Shaping a nanobody against a DUF3850 domain

The surface covered by this nanobody (VHH) has two parts: a patch of strands, and a helix near the C-terminus that presents leucine and isoleucine side chains. It belongs to a DUF3850 domain-containing protein from Rosenbergiella, and the sequence shown may be just one domain of it.

Target: MAVIHELKINPEYFVEVKDGRKKAELRKADREFLRGDYLLLREWNGYRFDRQLPVKVTHILPVRDFIPGGDDWVIMSFRMVTLDDISEIISAKVNDAGESL

Starting nanobody: EVQLQASGGGFVQPGGSLRLSCAASGAIRNPFLHGWFRQAPGKEREFVSAITTGGGGLHYYADSVKGRFTISRDNSKNTVYLQMNSLRAEDTATYYCAWTPYDSRGRLLDYWGQGTQVTVSS

Modelled complex:
Amino acid sequence: MAVIHELKINPEYFVEVKDGRKKAELRKADREFLRGDYLLLREWNGYRFDRQLPVKVTHILPVRDFIPGGDDWVIMSFRMVTLDDISEIISAKVNDAGESL
Amino acid sequence: EVQLQASGGGFVQPGGSLRLSCAASGAIRNPFLHGWFRQAPGKEREFVSAITTGGGGLHYYADSVKGRFTISRDNSKNTVYLQMNSLRAEDTATYYCAWTPYDSRGRLLDYWGQGTQVTVSS
């Protein structure tokens, strides 16, 4: 079952994700991140949260495989949430409640 | 316990407009997505529109309604609206609102309102 993870993001990087130029995040894996999970990127300006943007994780690269000292770090590739993703989320929950399809 | 009350359906001629409302009540934590889905008799449920929570919320529309429907949210009333303009016969369906919050572990939860009927016919 896919989950959603809240992540703070700097306004400069938020804009880059929103505009489609930034498609990856380097993060300390303080929880289990999985392919297919969602990230809710919450714009933090140092005083308060502002905008939010959901993205779907498409790939996870463990940093330790490439860099000494990277044991706790991952690079997550992601894409913007689509209409199909939204429909799938709702459909999957209906199926989990014992309804068809 | 979250409860959703959908309203605003009715009978309208082609080209007309309706405004659907979906009010959420109860303990609401970590809201993520409010959405509208519809189901016509003999058809599968289909996505209509959704809005994310938080400042500057993003709006999503099915291609079939884009430009004709507008989703909005009133945070003070915890209510989501679907303004439906230029209605067509193929928009006839039962419209359901959904609320998808998440728990402390990030698991997506799903609450559905009762459907409200929209009928577009001459």
């Amino acid at each position: 079952m896919a989950v959603i993870h809240e992540l703070k993001i700097n306004p400069e990087y938020f804009v880059e994700v929103k505009d489609g130029r930034k498609k990856a995040e380097l993060r300390k894996a303080d929880r289990e991140f999985l392919r297919g999970d969602y990230l809710l990127l919450r714009e933090w300006n140092g005083y308060r949260f502002d905008r939010q943007l959901p993205v779907k994780v498409t790939h996870i690269l463990p940093v330790r495989d490439f860099i000494p000292g990277g044991d706790d770090w991952v690079i997550m590739s992601f894409r913007m949430v689509t209409l199909d993703d939204i429909s799938e989320i709702i459909s999957a929950k209906v199926n989990d409640a014992g309804e068809s399809l | 316990e979250v409860q959703l009350q959908a309203s605003g359906g009715g009978f309208v001629q082609p080209g007309g407009s309706l405004r659907l409302s979906c009010a959420a009540s109860g303990a609401i934590r970590n809201p993520f997505l409010h959405g509208w889905f519809r189901q016509a008799p003999g058809k599968e449920r289909e996505f209509v529109s959704a809005i994310t929570t938080g400042g500057g919320g993003l709006h999503y529309y099915a291609d079939s309604v884009k430009g004709r429907f507008t989703i909005s949210r009133d945070n003070s009333k915890n209510t989501v609206y679907l303004q439906m303009n230029s209605l067509r016969a193929e928009d006839t369906a039962t419209y359901y609102c959904a609320w998808t919050p998440y728990d402390s572990r990030g698991r997506l939860l799903d609450y559905w309102g009762q459907g409200t009927q929209v009928t577009v016919s001459s």

Every structure and binding outcome here comes from computation, not experiment. Numbering runs sequentially along each chain rather than by an antibody scheme, and residues belong to the binder unless marked as the target's. Each trial modifies the parent, the best design so far, which changes only when a variant outranks it.

Trial 1 combines F32L, L58R, T100R and L108K. In the parent, F32 lies against target I4 and P54, L58 against target L53, and L108 against target I4 and I89, while T100 grazes the helix. The change seems to hurt predicted binding badly. No reliable pose emerges, perhaps because three positive charges arrive at nonpolar surfaces.

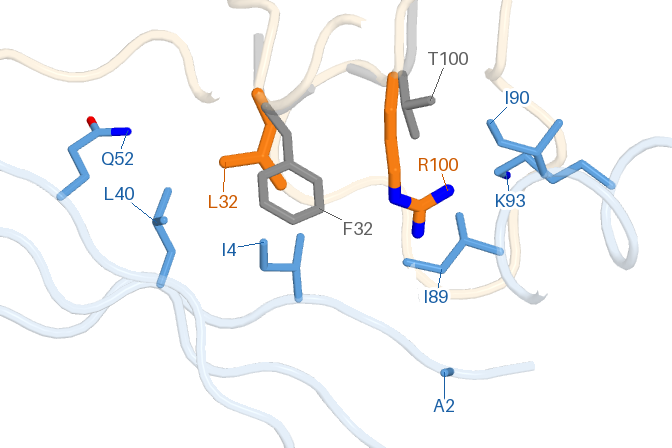
T100R and F32L, laid onto the parent's pose near target I4, I89 and I90, with old side chains gray, new ones orange and target residues blue. Throughout, dashed lines are the polar contacts of just the one model drawn; some don't hold up in repeat predictions, and the text doesn't count them.

Trial 2 makes L108W alone, replacing the CDR3 leucine that touches target I4 and I89 and hydrogen-bonds through its backbone to target K93. With it applied, modelled binding is presumably maintained. The tryptophan also reaches target A2, V3 and Y38, so there appears to be room here but little reward for filling it.

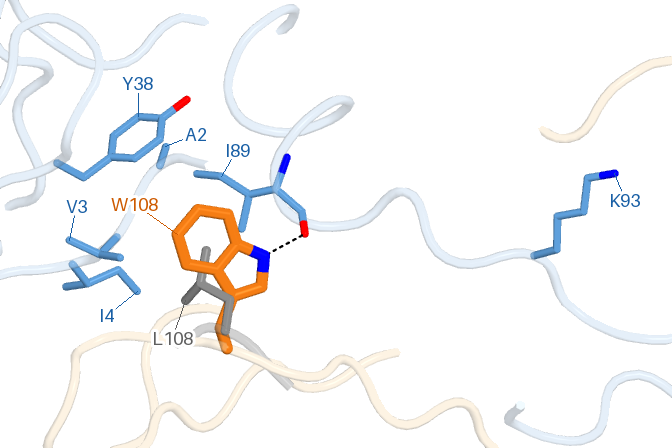
L108W among target A2, V3, I4, Y38 and I89.

Trial 3 brings G55Y, Y102R, L108D and L109E. Y102 rests on target I4 and L40 and hydrogen-bonds to target E6, L108 meets target I4 and I89, and G55 and L109 are peripheral. Binding is predicted to deteriorate sharply. The complex cannot be placed with confidence, and charge beside the target's hydrophobic residues is again a plausible cause.

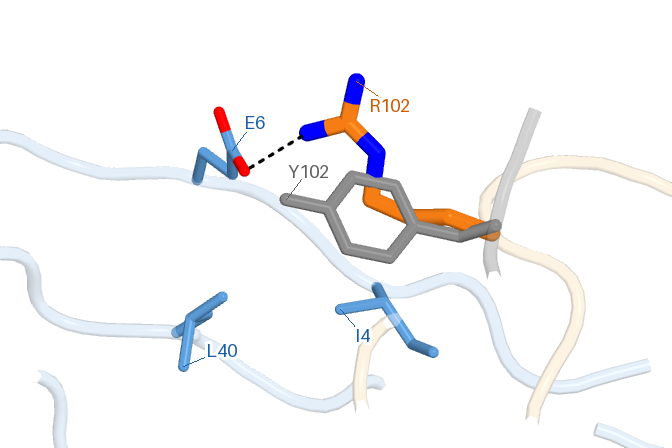
Y102R beside target I4, E6 and L40.

Trial 4 pairs G54H, at a CDR2 glycine skimming target Q52, with Y102V, at the tyrosine on target I4, E6 and L40. The prediction flags a possible large affinity loss. Without a dependable pose, neither substitution can be singled out, though histidine may fit the glycine-rich loop poorly.

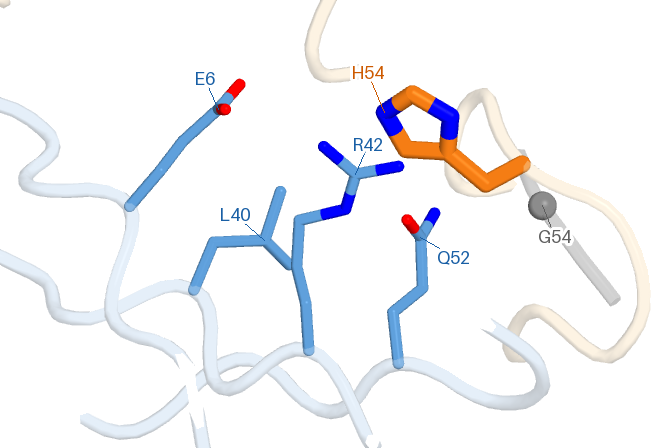
G54H near target E6, L40, R42 and Q52.

Trial 5 makes L33A and D110N. L33 in CDR1 touches target I86, and D110 in CDR3 lies against target K93. The pair seems to help predicted binding greatly, and becomes the parent. A33 touches both target I86 and I90, and N110 hydrogen-bonds to the backbone of target I89 and I90. Framework F37 and F47 pick up target S91 and S87, respectively, while W112 loses target I90. Alanine may let the helix settle closer, and asparagine can donate hydrogen bonds to carbonyls as aspartate cannot, but their shares are not separated.

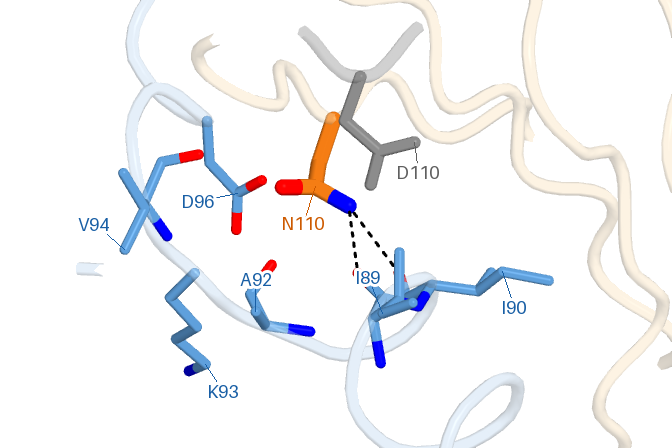
D110N beside target I89, I90, A92 and K93.

Trial 6 tests F32W and T53N. F32 now contacts target I4, P54 and I89, and the backbone of T53 bonds to target Q52. With these applied, modelled binding is presumably reduced. W32 adds target I86, but F47 and A50 lose it, suggesting that the larger ring nudges the helix away.

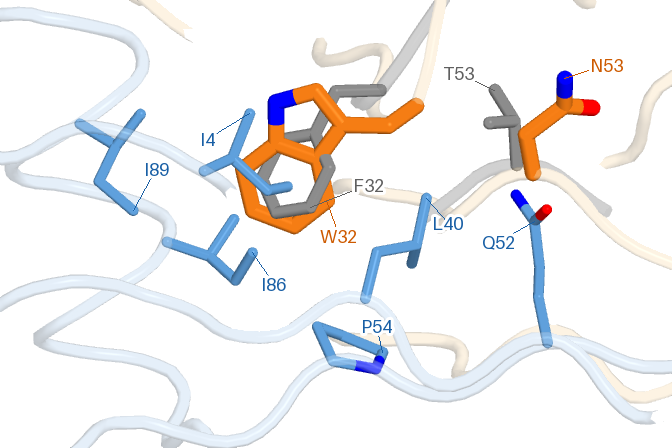
F32W and T53N with target I4, Q52, P54, I86 and I89.

Trial 7 makes T100V, at a threonine that only brushes target I89 and I90. Binding is predicted to remain comparable. Valine sits more fully against both and W112 regains target I90, but A33 loses it, so the gains may cancel.

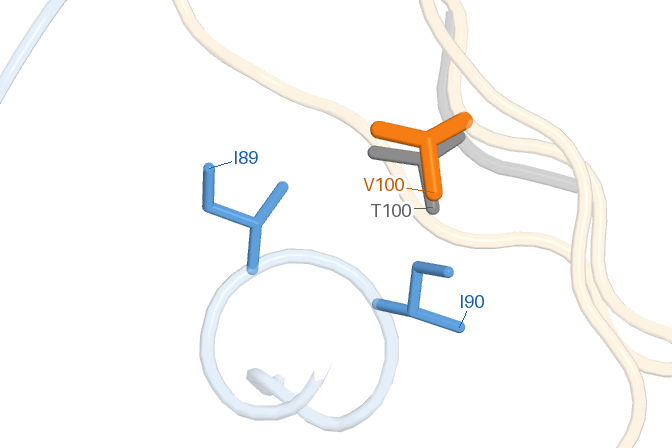
T100V beside target I89 and I90.

Trial 8 makes P101L, at a CDR3 proline with no persistent target contact. The prediction flags a possible affinity gain, and the substitution is carried forward. Leucine makes no lasting contact either, and N110 loses its bond to target I90. The contacts do not explain the gain, which might come from altered loop geometry.

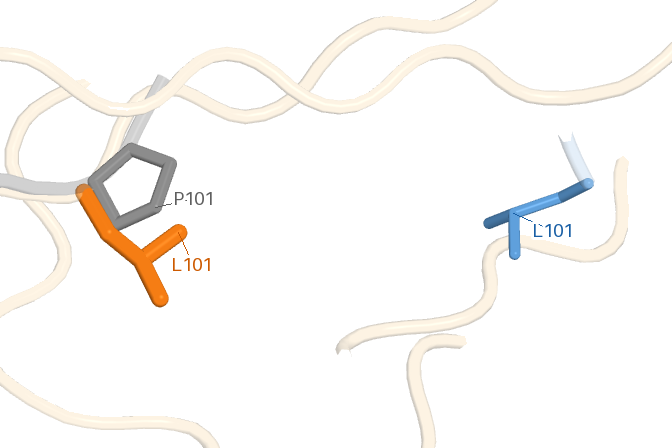
Binder substitution P101L, drawn with the target's own L101.

Trial 9 combines F32Y, G55Y, A98F and L108T. F32 and L108 both touch target I4 and I89, G55 bonds backbone to backbone with target Q52, and A98 grazes target I90. The set seems to hurt predicted binding severely. F98 reaches target I86 and I90 while A33 loses both, and Y32 loses target I89. The added bulk may crowd the helix out.

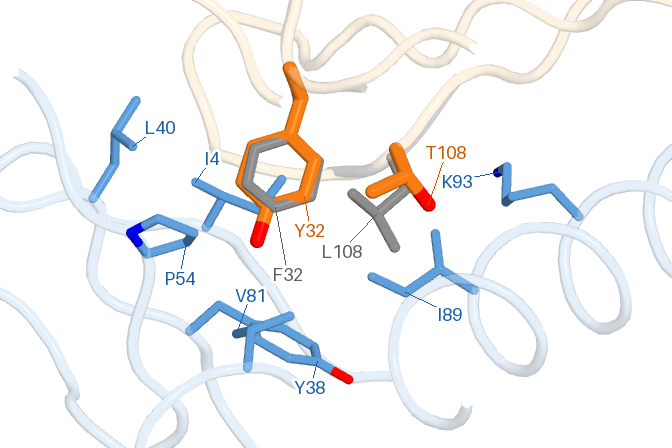
F32Y and L108T near target I4, P54 and I89.

Trial 10 tests F32Y, T52I, Y102I and G106N. F32 and T52 meet target P54, Y102 bonds to target E6, and the backbone of G106 pairs with that of target I4. With these applied, modelled binding is presumably reduced. The pose shifts, Y32 leaves its hydrophobic partners to bond with target E6, and the pairing with target I4 disappears. The new contacts apparently fail to compensate.

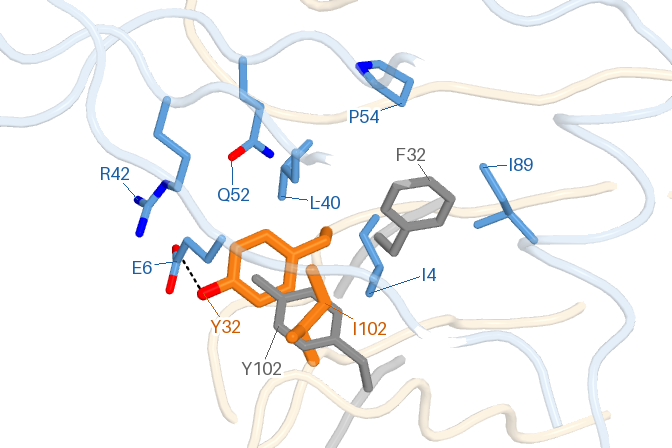
F32Y and Y102I near target I4, E6, L40 and Q52.

Trial 11 makes A33V, H34M, T53G and T100V. A33 touches target I86 and I90, H34 and T100 skim the helix, and T53 bonds to target Q52. Binding is predicted to remain comparable. V33 keeps both helix partners, and R29 forms a salt bridge with target E6. However, R29 also nears the like charge of target R42, and F47 and A50 lose target I86, which may offset any benefit.

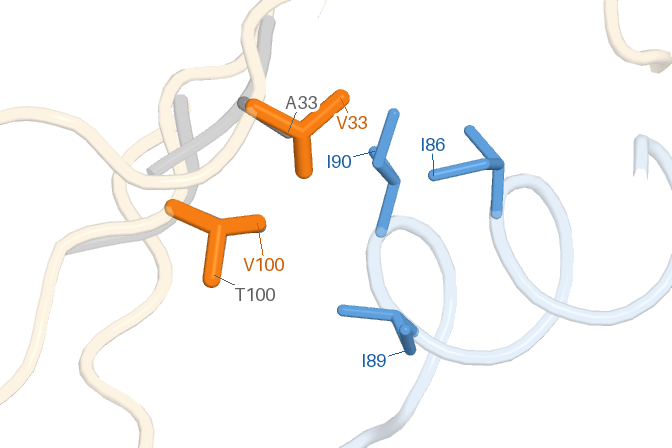
A33V and T100V against target I86, I89 and I90.

Trial 12 brings I28V, P31V, T53G and L108P. I28 and P31 have no lasting target contact, T53 bonds to target Q52, and L108 touches target I4 and I89. The prediction flags a possible affinity gain, and all four join the parent. V31 and G53 bond to target Q52 through their backbones, P108 rests on target M1 and I89, and F32 gains target Y38. Replacing P31 frees a backbone NH, a plausible benefit, though no substitution is isolated.

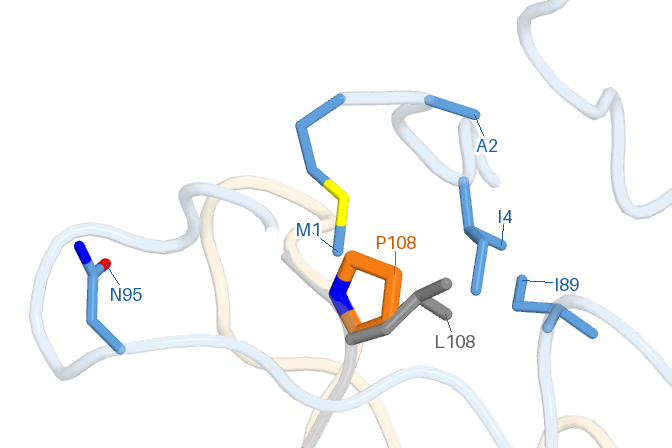
L108P near target M1, A2, I4 and I89.

Trial 13 combines V31H, A33G, G35E and G53N. V31 and G53 bond to target Q52, A33 touches target I86 and I90, and G35 skims the latter. The change seems to hurt predicted binding greatly. G33 loses the helix, N53 loses its bond, and E35 presses on target I90. Trading a nonpolar contact for a charge against isoleucine is probably costly.

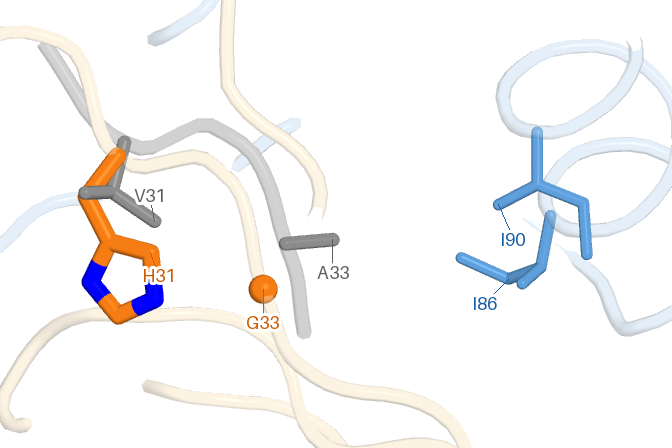
V31H and A33G, shown with target I86 and I90.

Trial 14 pairs F32A with G53R. F32 spans target I4, Y38, P54, I86 and I89, and G53 bonds to target Q52. With the pair applied, modelled binding is presumably much reduced. No trustworthy pose results. Removing the ring that bridges strands and helix is a likely cause, although the arginine may contribute.

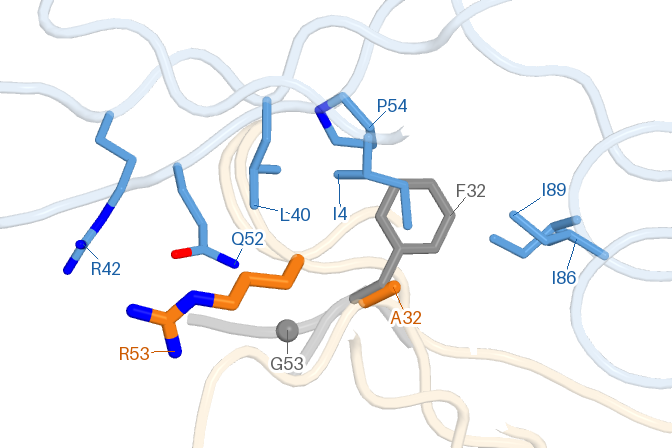
F32A and G53R, laid onto the parent's pose near target I4, Q52, P54, I86 and I89.

Trial 15 makes R29K, A33V, H34M and T100V. R29 has no stable target contact, A33 touches target I86 and I90, and H34 and T100 lightly meet the helix. Binding is predicted to remain comparable. Both valines lie against the helix, as in trial 11, suggesting that small nonpolar residues are tolerated here.

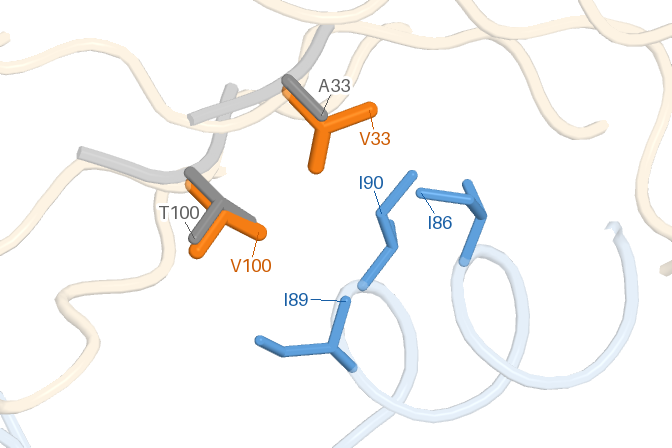
A33V and T100V beside target I86, I89 and I90.

Trial 16 makes N110H, replacing the asparagine now bonded to the backbone of target I89 and A92. The prediction flags probably unchanged affinity. Histidine keeps the bond to target I89 and leans on target K93, so another hydrogen-bond donor can apparently serve.

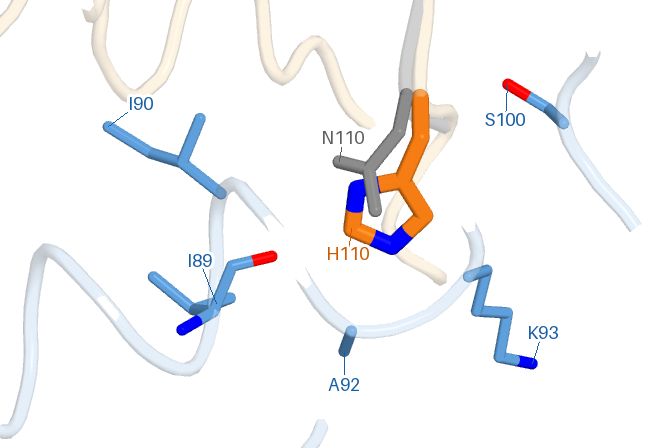
N110H near target I89, A92 and K93.

Trial 17 makes G55S, at the glycine whose backbone pairs with target Q52. The change seems to do nothing to predicted binding. Serine bonds to target D50 instead, apparently an even exchange.

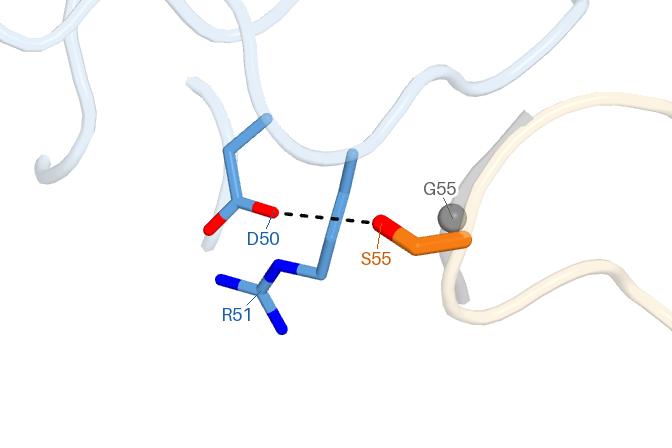
G55S near target D50 and R51.

Trial 18 combines G56V, T100L, R105L and N110F. G56, T100 and R105 touch the target only lightly, while N110 bonds to the backbone of target I89 and A92. With these applied, modelled binding is presumably much reduced. V56 gains target F14, K18, R51 and L53, but F110 cannot make the asparagine's bonds, and A33, F37 and F47 lose helix contacts. The added hydrophobic bulk may unseat the helix.

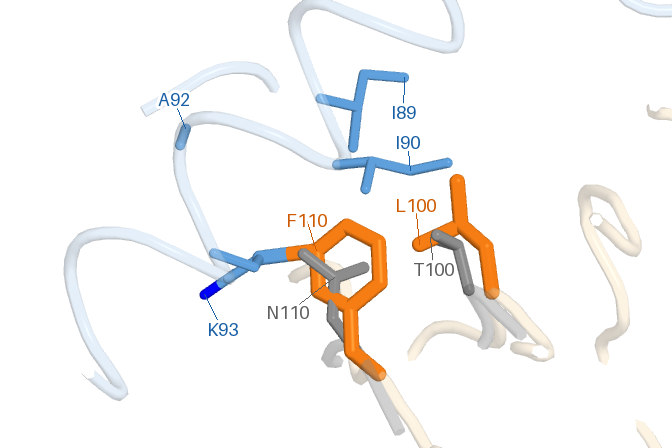
N110F and T100L near target I89, I90, A92 and K93.

Trial 19 pairs G35N, at the glycine skimming target I90, with Y102S, at the tyrosine on target I4, E6 and L40. Binding is predicted to remain comparable. S102 retains only target I4, while R29 forms a salt bridge with target E6 and may compensate. The earlier losses therefore cannot simply be blamed on removing this tyrosine.

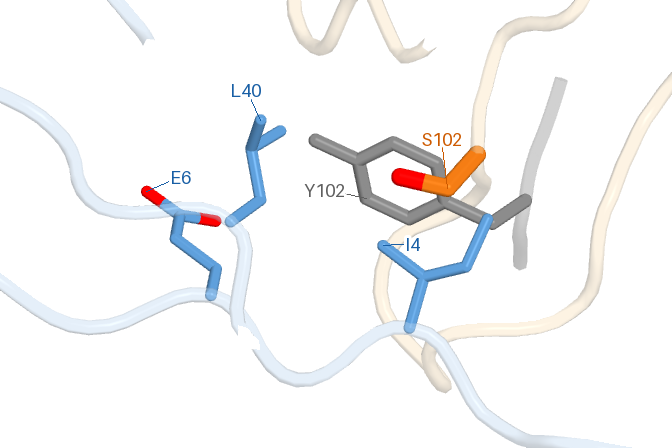
Y102S beside target I4, E6 and L40.

The best design overall comes from trial 12 and carries I28V, P31V, L33A, T53G, P101L, L108P and D110N. It has a confidently modelled interface and is predicted to bind far better than the start.

Final nanobody: EVQLQASGGGFVQPGGSLRLSCAASGAVRNVFAHGWFRQAPGKEREFVSAITGGGGGLHYYADSVKGRFTISRDNSKNTVYLQMNSLRAEDTATYYCAWTLYDSRGRPLNYWGQGTQVTVSS

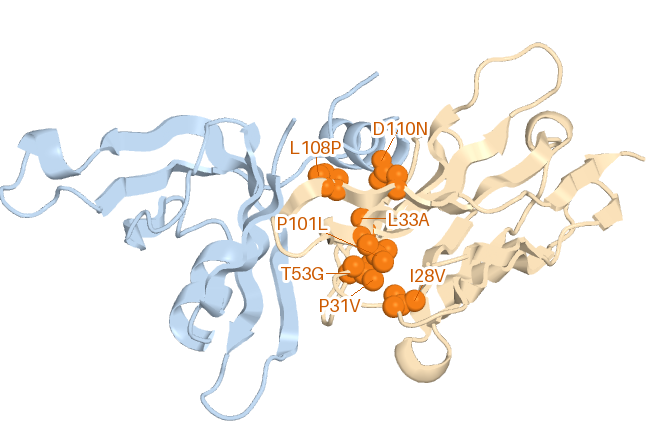
The final complex, with the target pale blue, the binder pale orange and side chains that differ from the start as orange spheres.

The predictions favor a close nonpolar fit to the target's helix at L83, I86, I89 and I90, supplied by framework F37, F47 and Y60 and a small residue, alanine or valine, at 33. They favor phenylalanine at 32, bridging that helix and target I4, Y38 and P54. Every variant replacing it ranks lower, although each has other substitutions too.

Around this core, the models favor a hydrogen-bond donor at 110, asparagine or histidine, for the backbone of target I89. They also favor backbone bonds from 31, 53 and 55 to target Q52 and from G106 to target I4. Position 108 accepts leucine, tryptophan or proline, leucine outranks proline at 101, and Y102 is replaceable in at least one setting. Judging from grouped substitutions, the features to avoid are charges facing the target's hydrophobic residues, large side chains crowding the helix at 98 or 100, and the loss of side-chain contact at 32 or 33.